Q: A phenylalanine sits midway along the site on this target, a flagellar basal-body/hook protein C-terminal domain-containing protein from Alphaproteobacteria.

The target reads: MAIDGLSNGLSGALAATNRFAVSANNTANVLSQGIDPQDQEAARNDPTGQTEVPGFQPLQAVDQNLADGGVRSTTRPIEPSSIPFLQGAGEEIGFQPNVDLAGEAVQQITSQRQFEANLRTVQTGLQLSRSLLDINS

The starting binder reads: SSKTREELIAEVSEVIRATKEIGRQNEANPKPPRPGSPISREEWEAMVRYYKDFFESAIAELKEIRAMLQ

How do they meet?

A: Two binder helices lie along the target's helices, the second covering that residue, Phe20, while their connecting loop reaches the target's Leu31. Every structure and binding outcome here comes from computation, not measurement. Each step mutates the parent, the best binder so far.

Q: What does Tyr51→Arg + Leu62→Lys do?

A: It is predicted to diminish binding sharply. Arg51 still meets the target's Phe20 and Ala24 but loses tyrosine's contacts with Ala28 and Gln108, while Lys62 lies against the target's Phe115. Both bring charge onto greasy surface, a likely cost, though their shares cannot be separated.

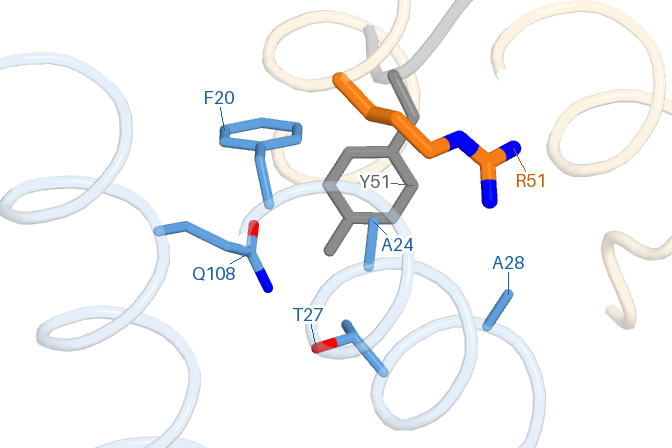
Tyr51→Arg near the target's Phe20, Ala24 and Gln108, with the old side chain gray, the new one orange and target residues blue. Throughout, dashed lines are the polar contacts of just the one model drawn; the description keeps to bonds found in a majority of the models.

Q: And Glu11→Phe, in the first helix?

A: Predicted binding is about the same. The ring rests on the target's Ser7, Leu10 and Ser11 but gives up the hydrogen bond to Ser7, perhaps an even trade.

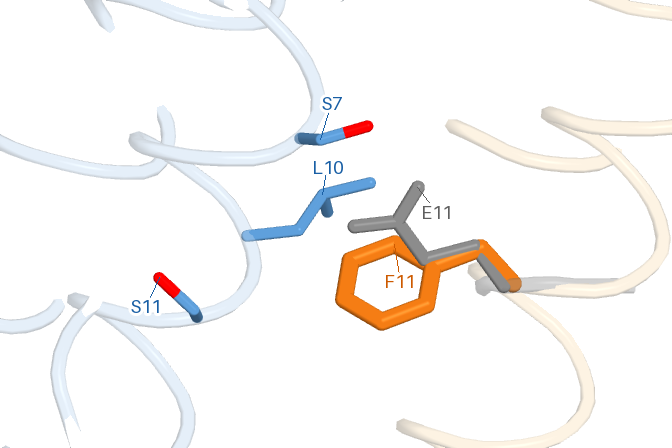
Glu11→Phe beside the target's Ser7, Leu10 and Ser11.

Q: What about Tyr50→Phe?

A: It is expected neither to help nor to hurt. Removing the hydroxyl ends a hydrogen bond to the target's Gln112, and the ring settles against Phe20. That bond appears dispensable.

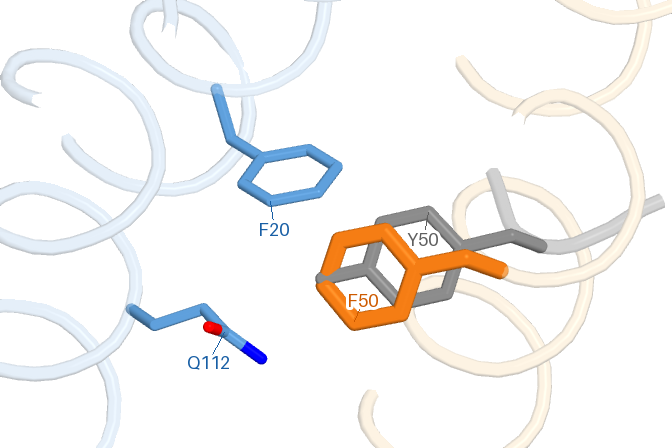
Tyr50→Phe with the target's Phe20 and Gln112.

Q: How does Ser1→Arg + Met47→Trp + Phe55→His + Met68→Ala fare?

A: This is a poorer predicted binder. Trp47 adds a hydrogen bond to the target's Gln108, and Arg1 remains peripheral. However, His55 loses the target's Thr17 and Ala21, and Ala68 no longer reaches Leu126 or Gln127. The lost packing may outweigh the gain.

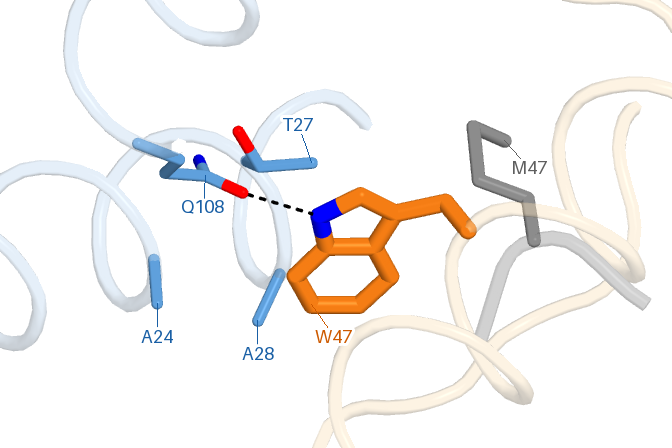
Met47→Trp near the target's Ala24, Thr27, Ala28 and Gln108, with the parent laid onto the new pose.

Q: Take Lys31→Tyr + Ser40→Asp + Met47→Ile + Met68→Leu.

A: The prediction hardly moves. In the loop, Tyr31 finds the target's Gly55 and Phe56, while Asp40 has no lasting partner. Ile47 and Leu68 keep hydrophobic contact with the target's Ala28 and Leu126, respectively, but lose Thr27 and Gln127. The parent stays.

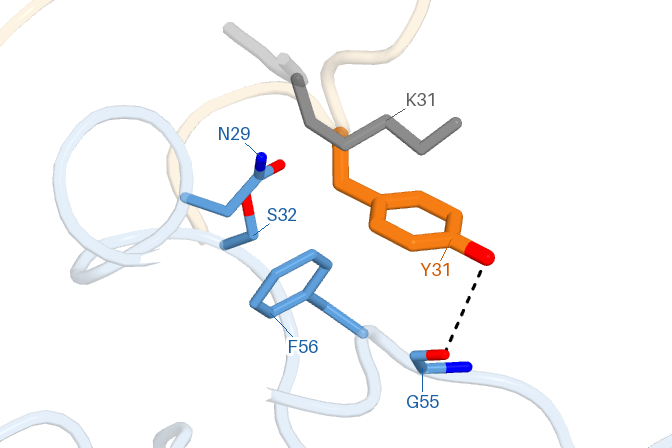
Lys31→Tyr among the target's Asn29, Ser32, Gly55 and Phe56.

Q: What comes of Glu11→Gln + Glu64→Lys?

A: Binding is predicted to hold steady. Glutamine still hydrogen-bonds to the target's Ser7, which needs no charged partner. Position 64 goes from grazing the target's Gln123 to having no steady contact.

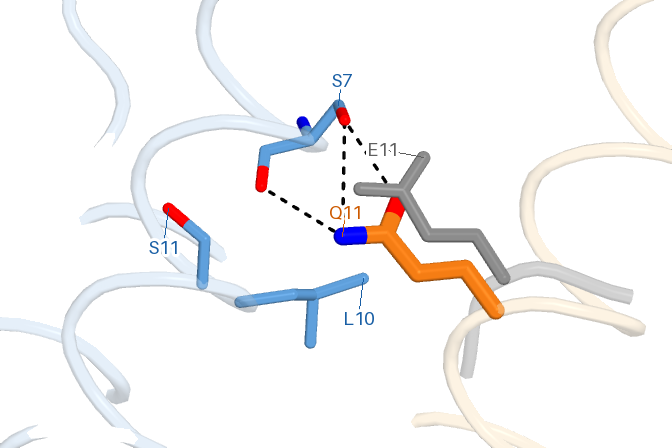
Glu11→Gln by the target's Ser7, Leu10 and Ser11.

Q: And Leu8→Arg?

A: This mutation is predicted to boost binding, and it is carried forward. Leucine touches the target's Ile3 and Leu6, whereas arginine keeps Leu6 and forms no salt bridge. Elsewhere, the binder's Phe54 gains the target's Thr17, while Glu11 loses packing. These contacts do not readily explain the improvement.

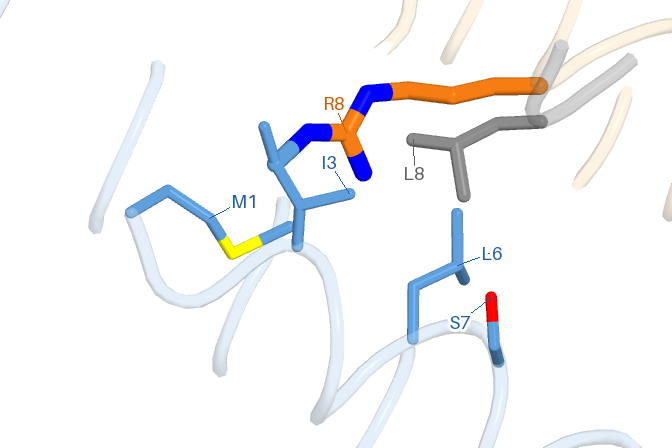
Leu8→Arg near the target's Ile3, Leu6 and Ser7.

Q: With Arg8 in the parent, what does Glu61→Asp + Ile65→Val do?

A: No real change is expected. The shorter Asp61 avoids the nearby like charge of the target's Glu116, with no evident reward. Val65 preserves isoleucine's contacts with the target's Leu119, Val122 and Gln123.

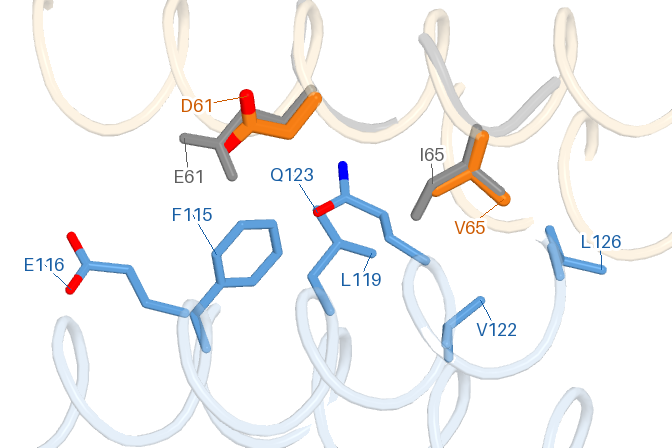
Glu61→Asp + Ile65→Val facing the target's Glu116, Leu119, Val122 and Gln123.

Q: How about Val12→Gly + Leu62→Glu?

A: It is a far poorer predicted binder, and its pose is too uncertain to assign contacts. In the parent, Val12 rests on the target's Leu10, and Leu62 on Leu119. Glycine removes a side chain and can loosen a helix, while glutamate is costly to bury. Either or both could be responsible.

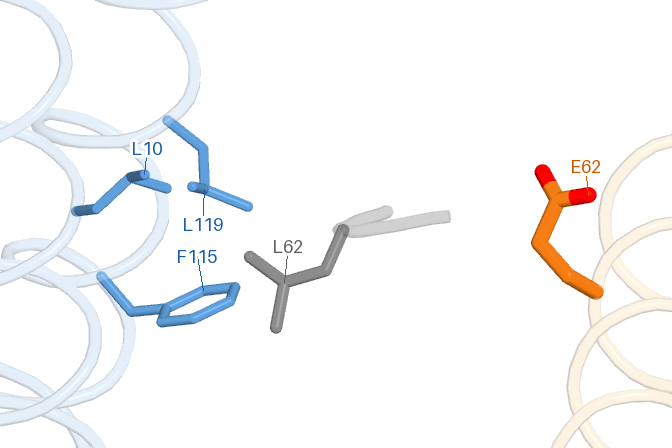
Leu62→Glu near the target's Leu10, Phe115 and Leu119, with the variant laid onto the parent's pose.

Q: What happens with Glu11→Gln + Ser37→Thr + Ile39→Ala + Glu61→Tyr?

A: Predicted binding stays level. Gln11 retains the bond to the target's Ser7, and Thr37 gains contact with its Leu31 as Ala39 mostly lets go. Tyr61 adds the target's Phe115 and a hydrogen bond to Gln123, yet the set is no better overall.

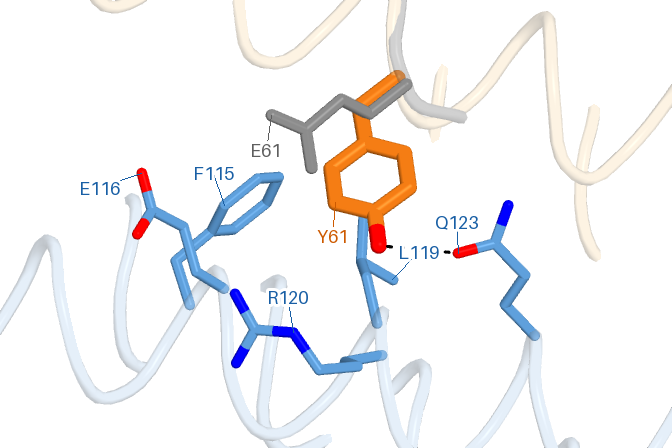
Glu61→Tyr with the target's Phe115, Leu119 and Gln123.

Q: And Lys31→Arg on its own?

A: The expected effect is negligible. Lysine only brushes the target's Asn29, and arginine, with the same charge, only brushes Ala28, Asn29 and Ser32.

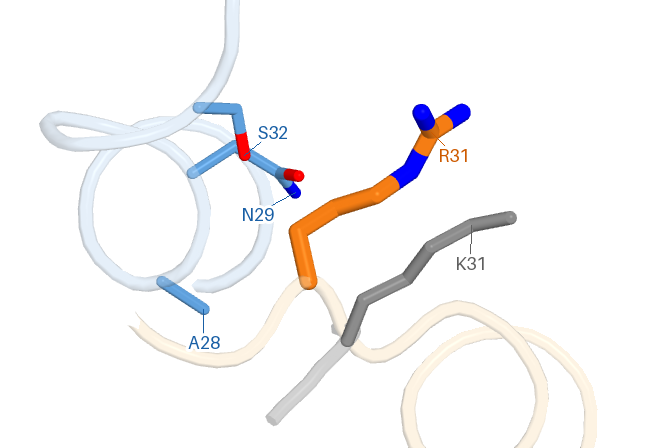
Lys31→Arg beside the target's Ala28, Asn29 and Ser32.

Q: What about Gln25→Asn?

A: It leaves predicted binding essentially unchanged. Neither amide, here in the first helix, makes steady contact with the target.

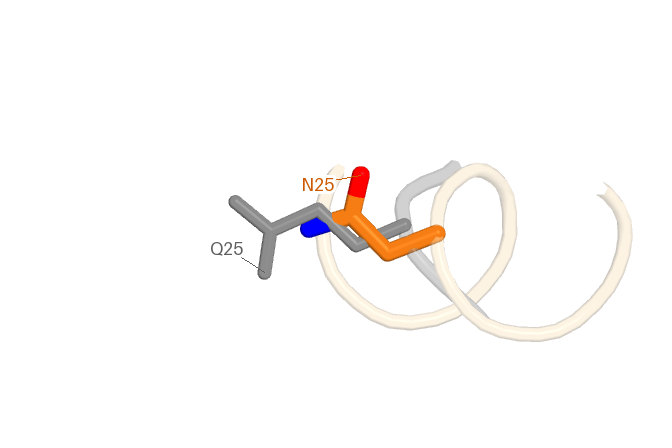
Gln25→Asn, with no target residue close enough to draw.

Q: Consider Arg8→Met + Lys31→Glu + Phe54→Tyr + Ile65→Val.

A: The variant is predicted to bind much like the parent. Met8 recovers the target's Ile3, while Glu31 has no steady partner. Tyr54 keeps the target's Phe20 and Gln112 but loses Thr17 and Phe115, and Val65 loses Val122. Arginine thus seems replaceable at position 8, at least in this combination.

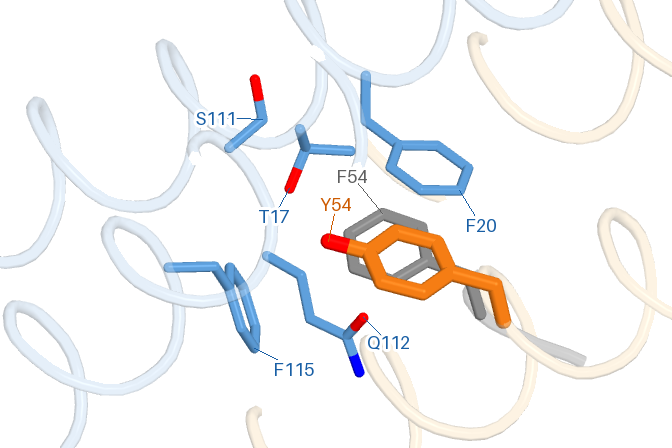
Phe54→Tyr among the target's Thr17, Phe20, Gln112 and Phe115.

Q: And Arg8→Lys + Val12→Phe + Asn29→His + Met68→Ile?

A: Neither gain nor loss is predicted. Lys8 stays on the target's Leu6, and Phe12 extends beyond Leu10 to Leu6, Val122 and Leu126. Meanwhile, His29 leaves the target's Asn25, and Ile68 keeps only a backbone hydrogen bond to its Arg130. Added and lost packing may cancel.

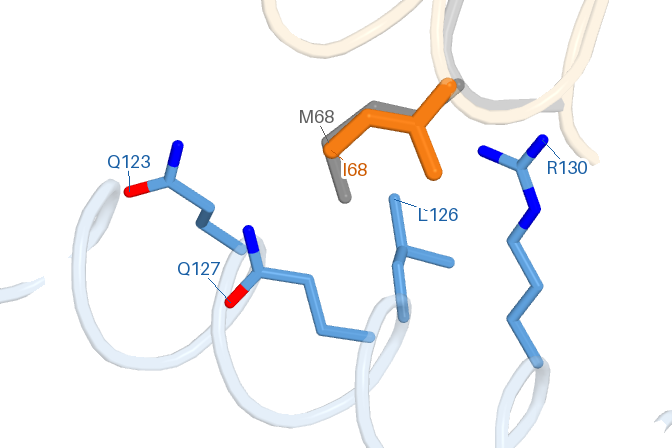
Met68→Ile near the target's Gln123, Leu126, Gln127 and Arg130.

Q: How does Val12→Thr + Lys31→Arg + Tyr51→His + Ile65→Val turn out?

A: It is predicted to improve binding and becomes the parent. Like tyrosine, His51 lies on the target's Phe20 and Ala24, but it also hydrogen-bonds to Gln108. Thr12 only skims the target's Leu10, Val65 keeps just Val122, and Arg31 remains marginal. A compact polar ring plausibly suits this partly polar spot, though histidine's effect is not isolated.

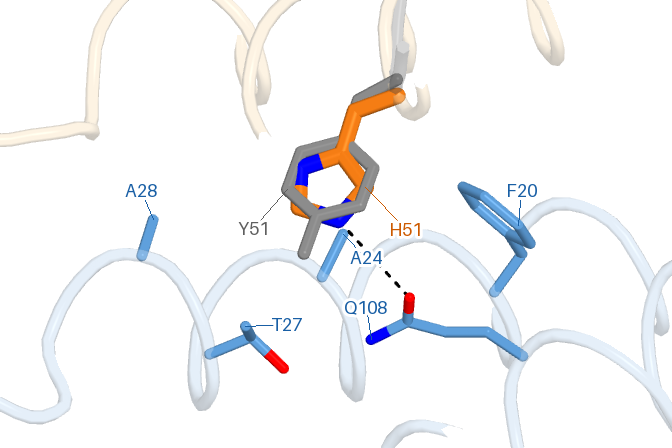
Tyr51→His with the target's Phe20, Ala24 and Gln108.

Q: From there, what does Asn26→Ala + Leu69→Tyr do?

A: Little difference is expected. Ala26 rests on the target's Ala21, which asparagine only grazes in this parent. At the binder's tail, Tyr69 keeps the target's Leu126 but loses Leu6.

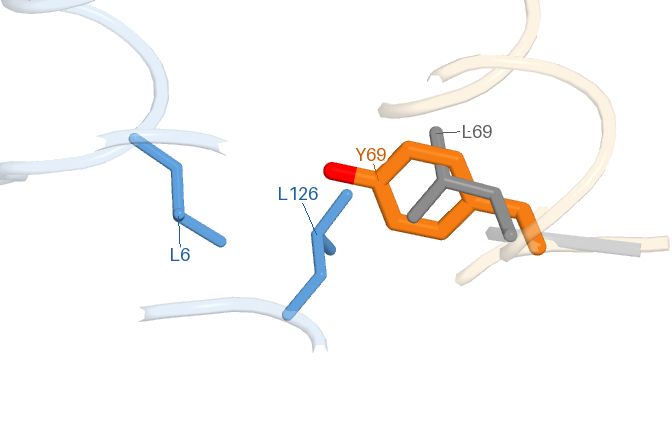
Leu69→Tyr beside the target's Leu6 and Leu126.

Q: And Tyr50→Val + Phe55→Val?

A: The pair is expected to hurt. Val50 scarcely reaches the target's Phe20 and cannot hydrogen-bond to Gln112, while Val55 loses Thr17, Phe20 and Ala21. The binder's His51 also loses its bond to Gln108. Since Phe50 is tolerated earlier, the missing rings are a likelier cause than the missing hydroxyl.

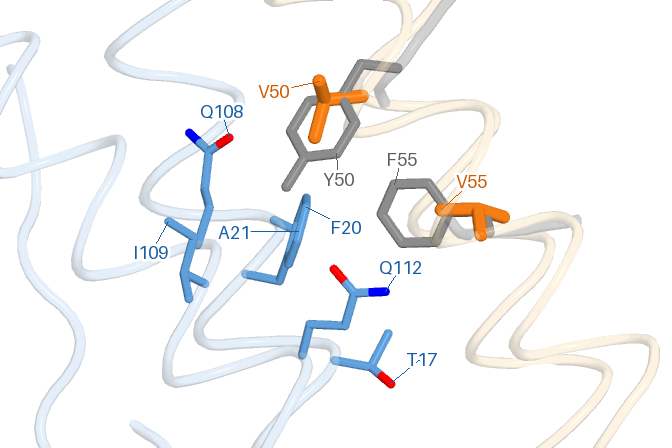
Tyr50→Val + Phe55→Val around the target's Thr17, Phe20, Ala21 and Gln112.

Q: What about Pro30→Ala + Pro38→Trp?

A: This is a better predicted binder, and both mutations are kept. Pro38 only brushes the target's Leu31, whereas tryptophan covers both Leu31 and Leu101. Ala30 makes little contact, but the binder's Asn29 and Arg31 gain backbone hydrogen bonds to the target's Asn29 and Ala28, respectively. Broader hydrophobic cover and a loop freed of these prolines could both contribute.

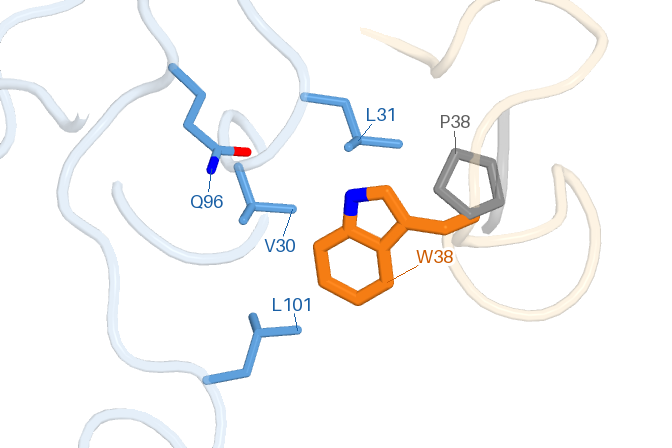
Pro38→Trp near the target's Val30, Leu31 and Leu101.

Q: Which design is best overall?

A: That one, a far better predicted binder than the start, with a confidently modelled interface. It carries Leu8→Arg + Val12→Thr + Pro30→Ala + Lys31→Arg + Pro38→Trp + Tyr51→His + Ile65→Val.

Its sequence is: SSKTREERIAETSEVIRATKEIGRQNEANARPPRPGSWISREEWEAMVRYHKDFFESAIAELKEVRAMLQ

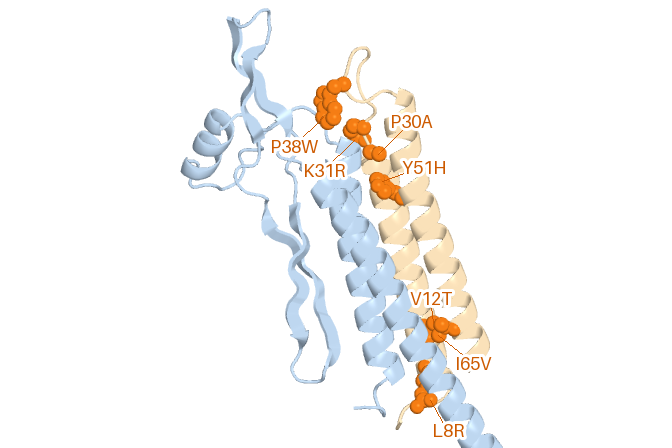
The final complex, with the target pale blue, the binder pale orange and side chains that differ from the start as orange spheres.

Q: So what does this target want from a binder?

A: The predictions favor rings around the target's Phe20: tyrosine or phenylalanine at binder positions 50 and 54, phenylalanine at 55, and histidine at 51, within reach of the target's Gln108. They favor hydrophobic side chains at 62, 65, 68 and 69, along the target's stripe from Phe115 to Leu126, and a loop with tryptophan at 38 over its Leu31 and Leu101. Arginine at 8 is predicted to improve on leucine, for unclear reasons, while positions 11, 31 and 61 accept varied chemistry.

The mutations to avoid are inferred from combined steps, so each is less certain: charge at 62, arginine at 51, glycine at 12, alanine at 68, and smaller replacements for the rings at 50 and 55.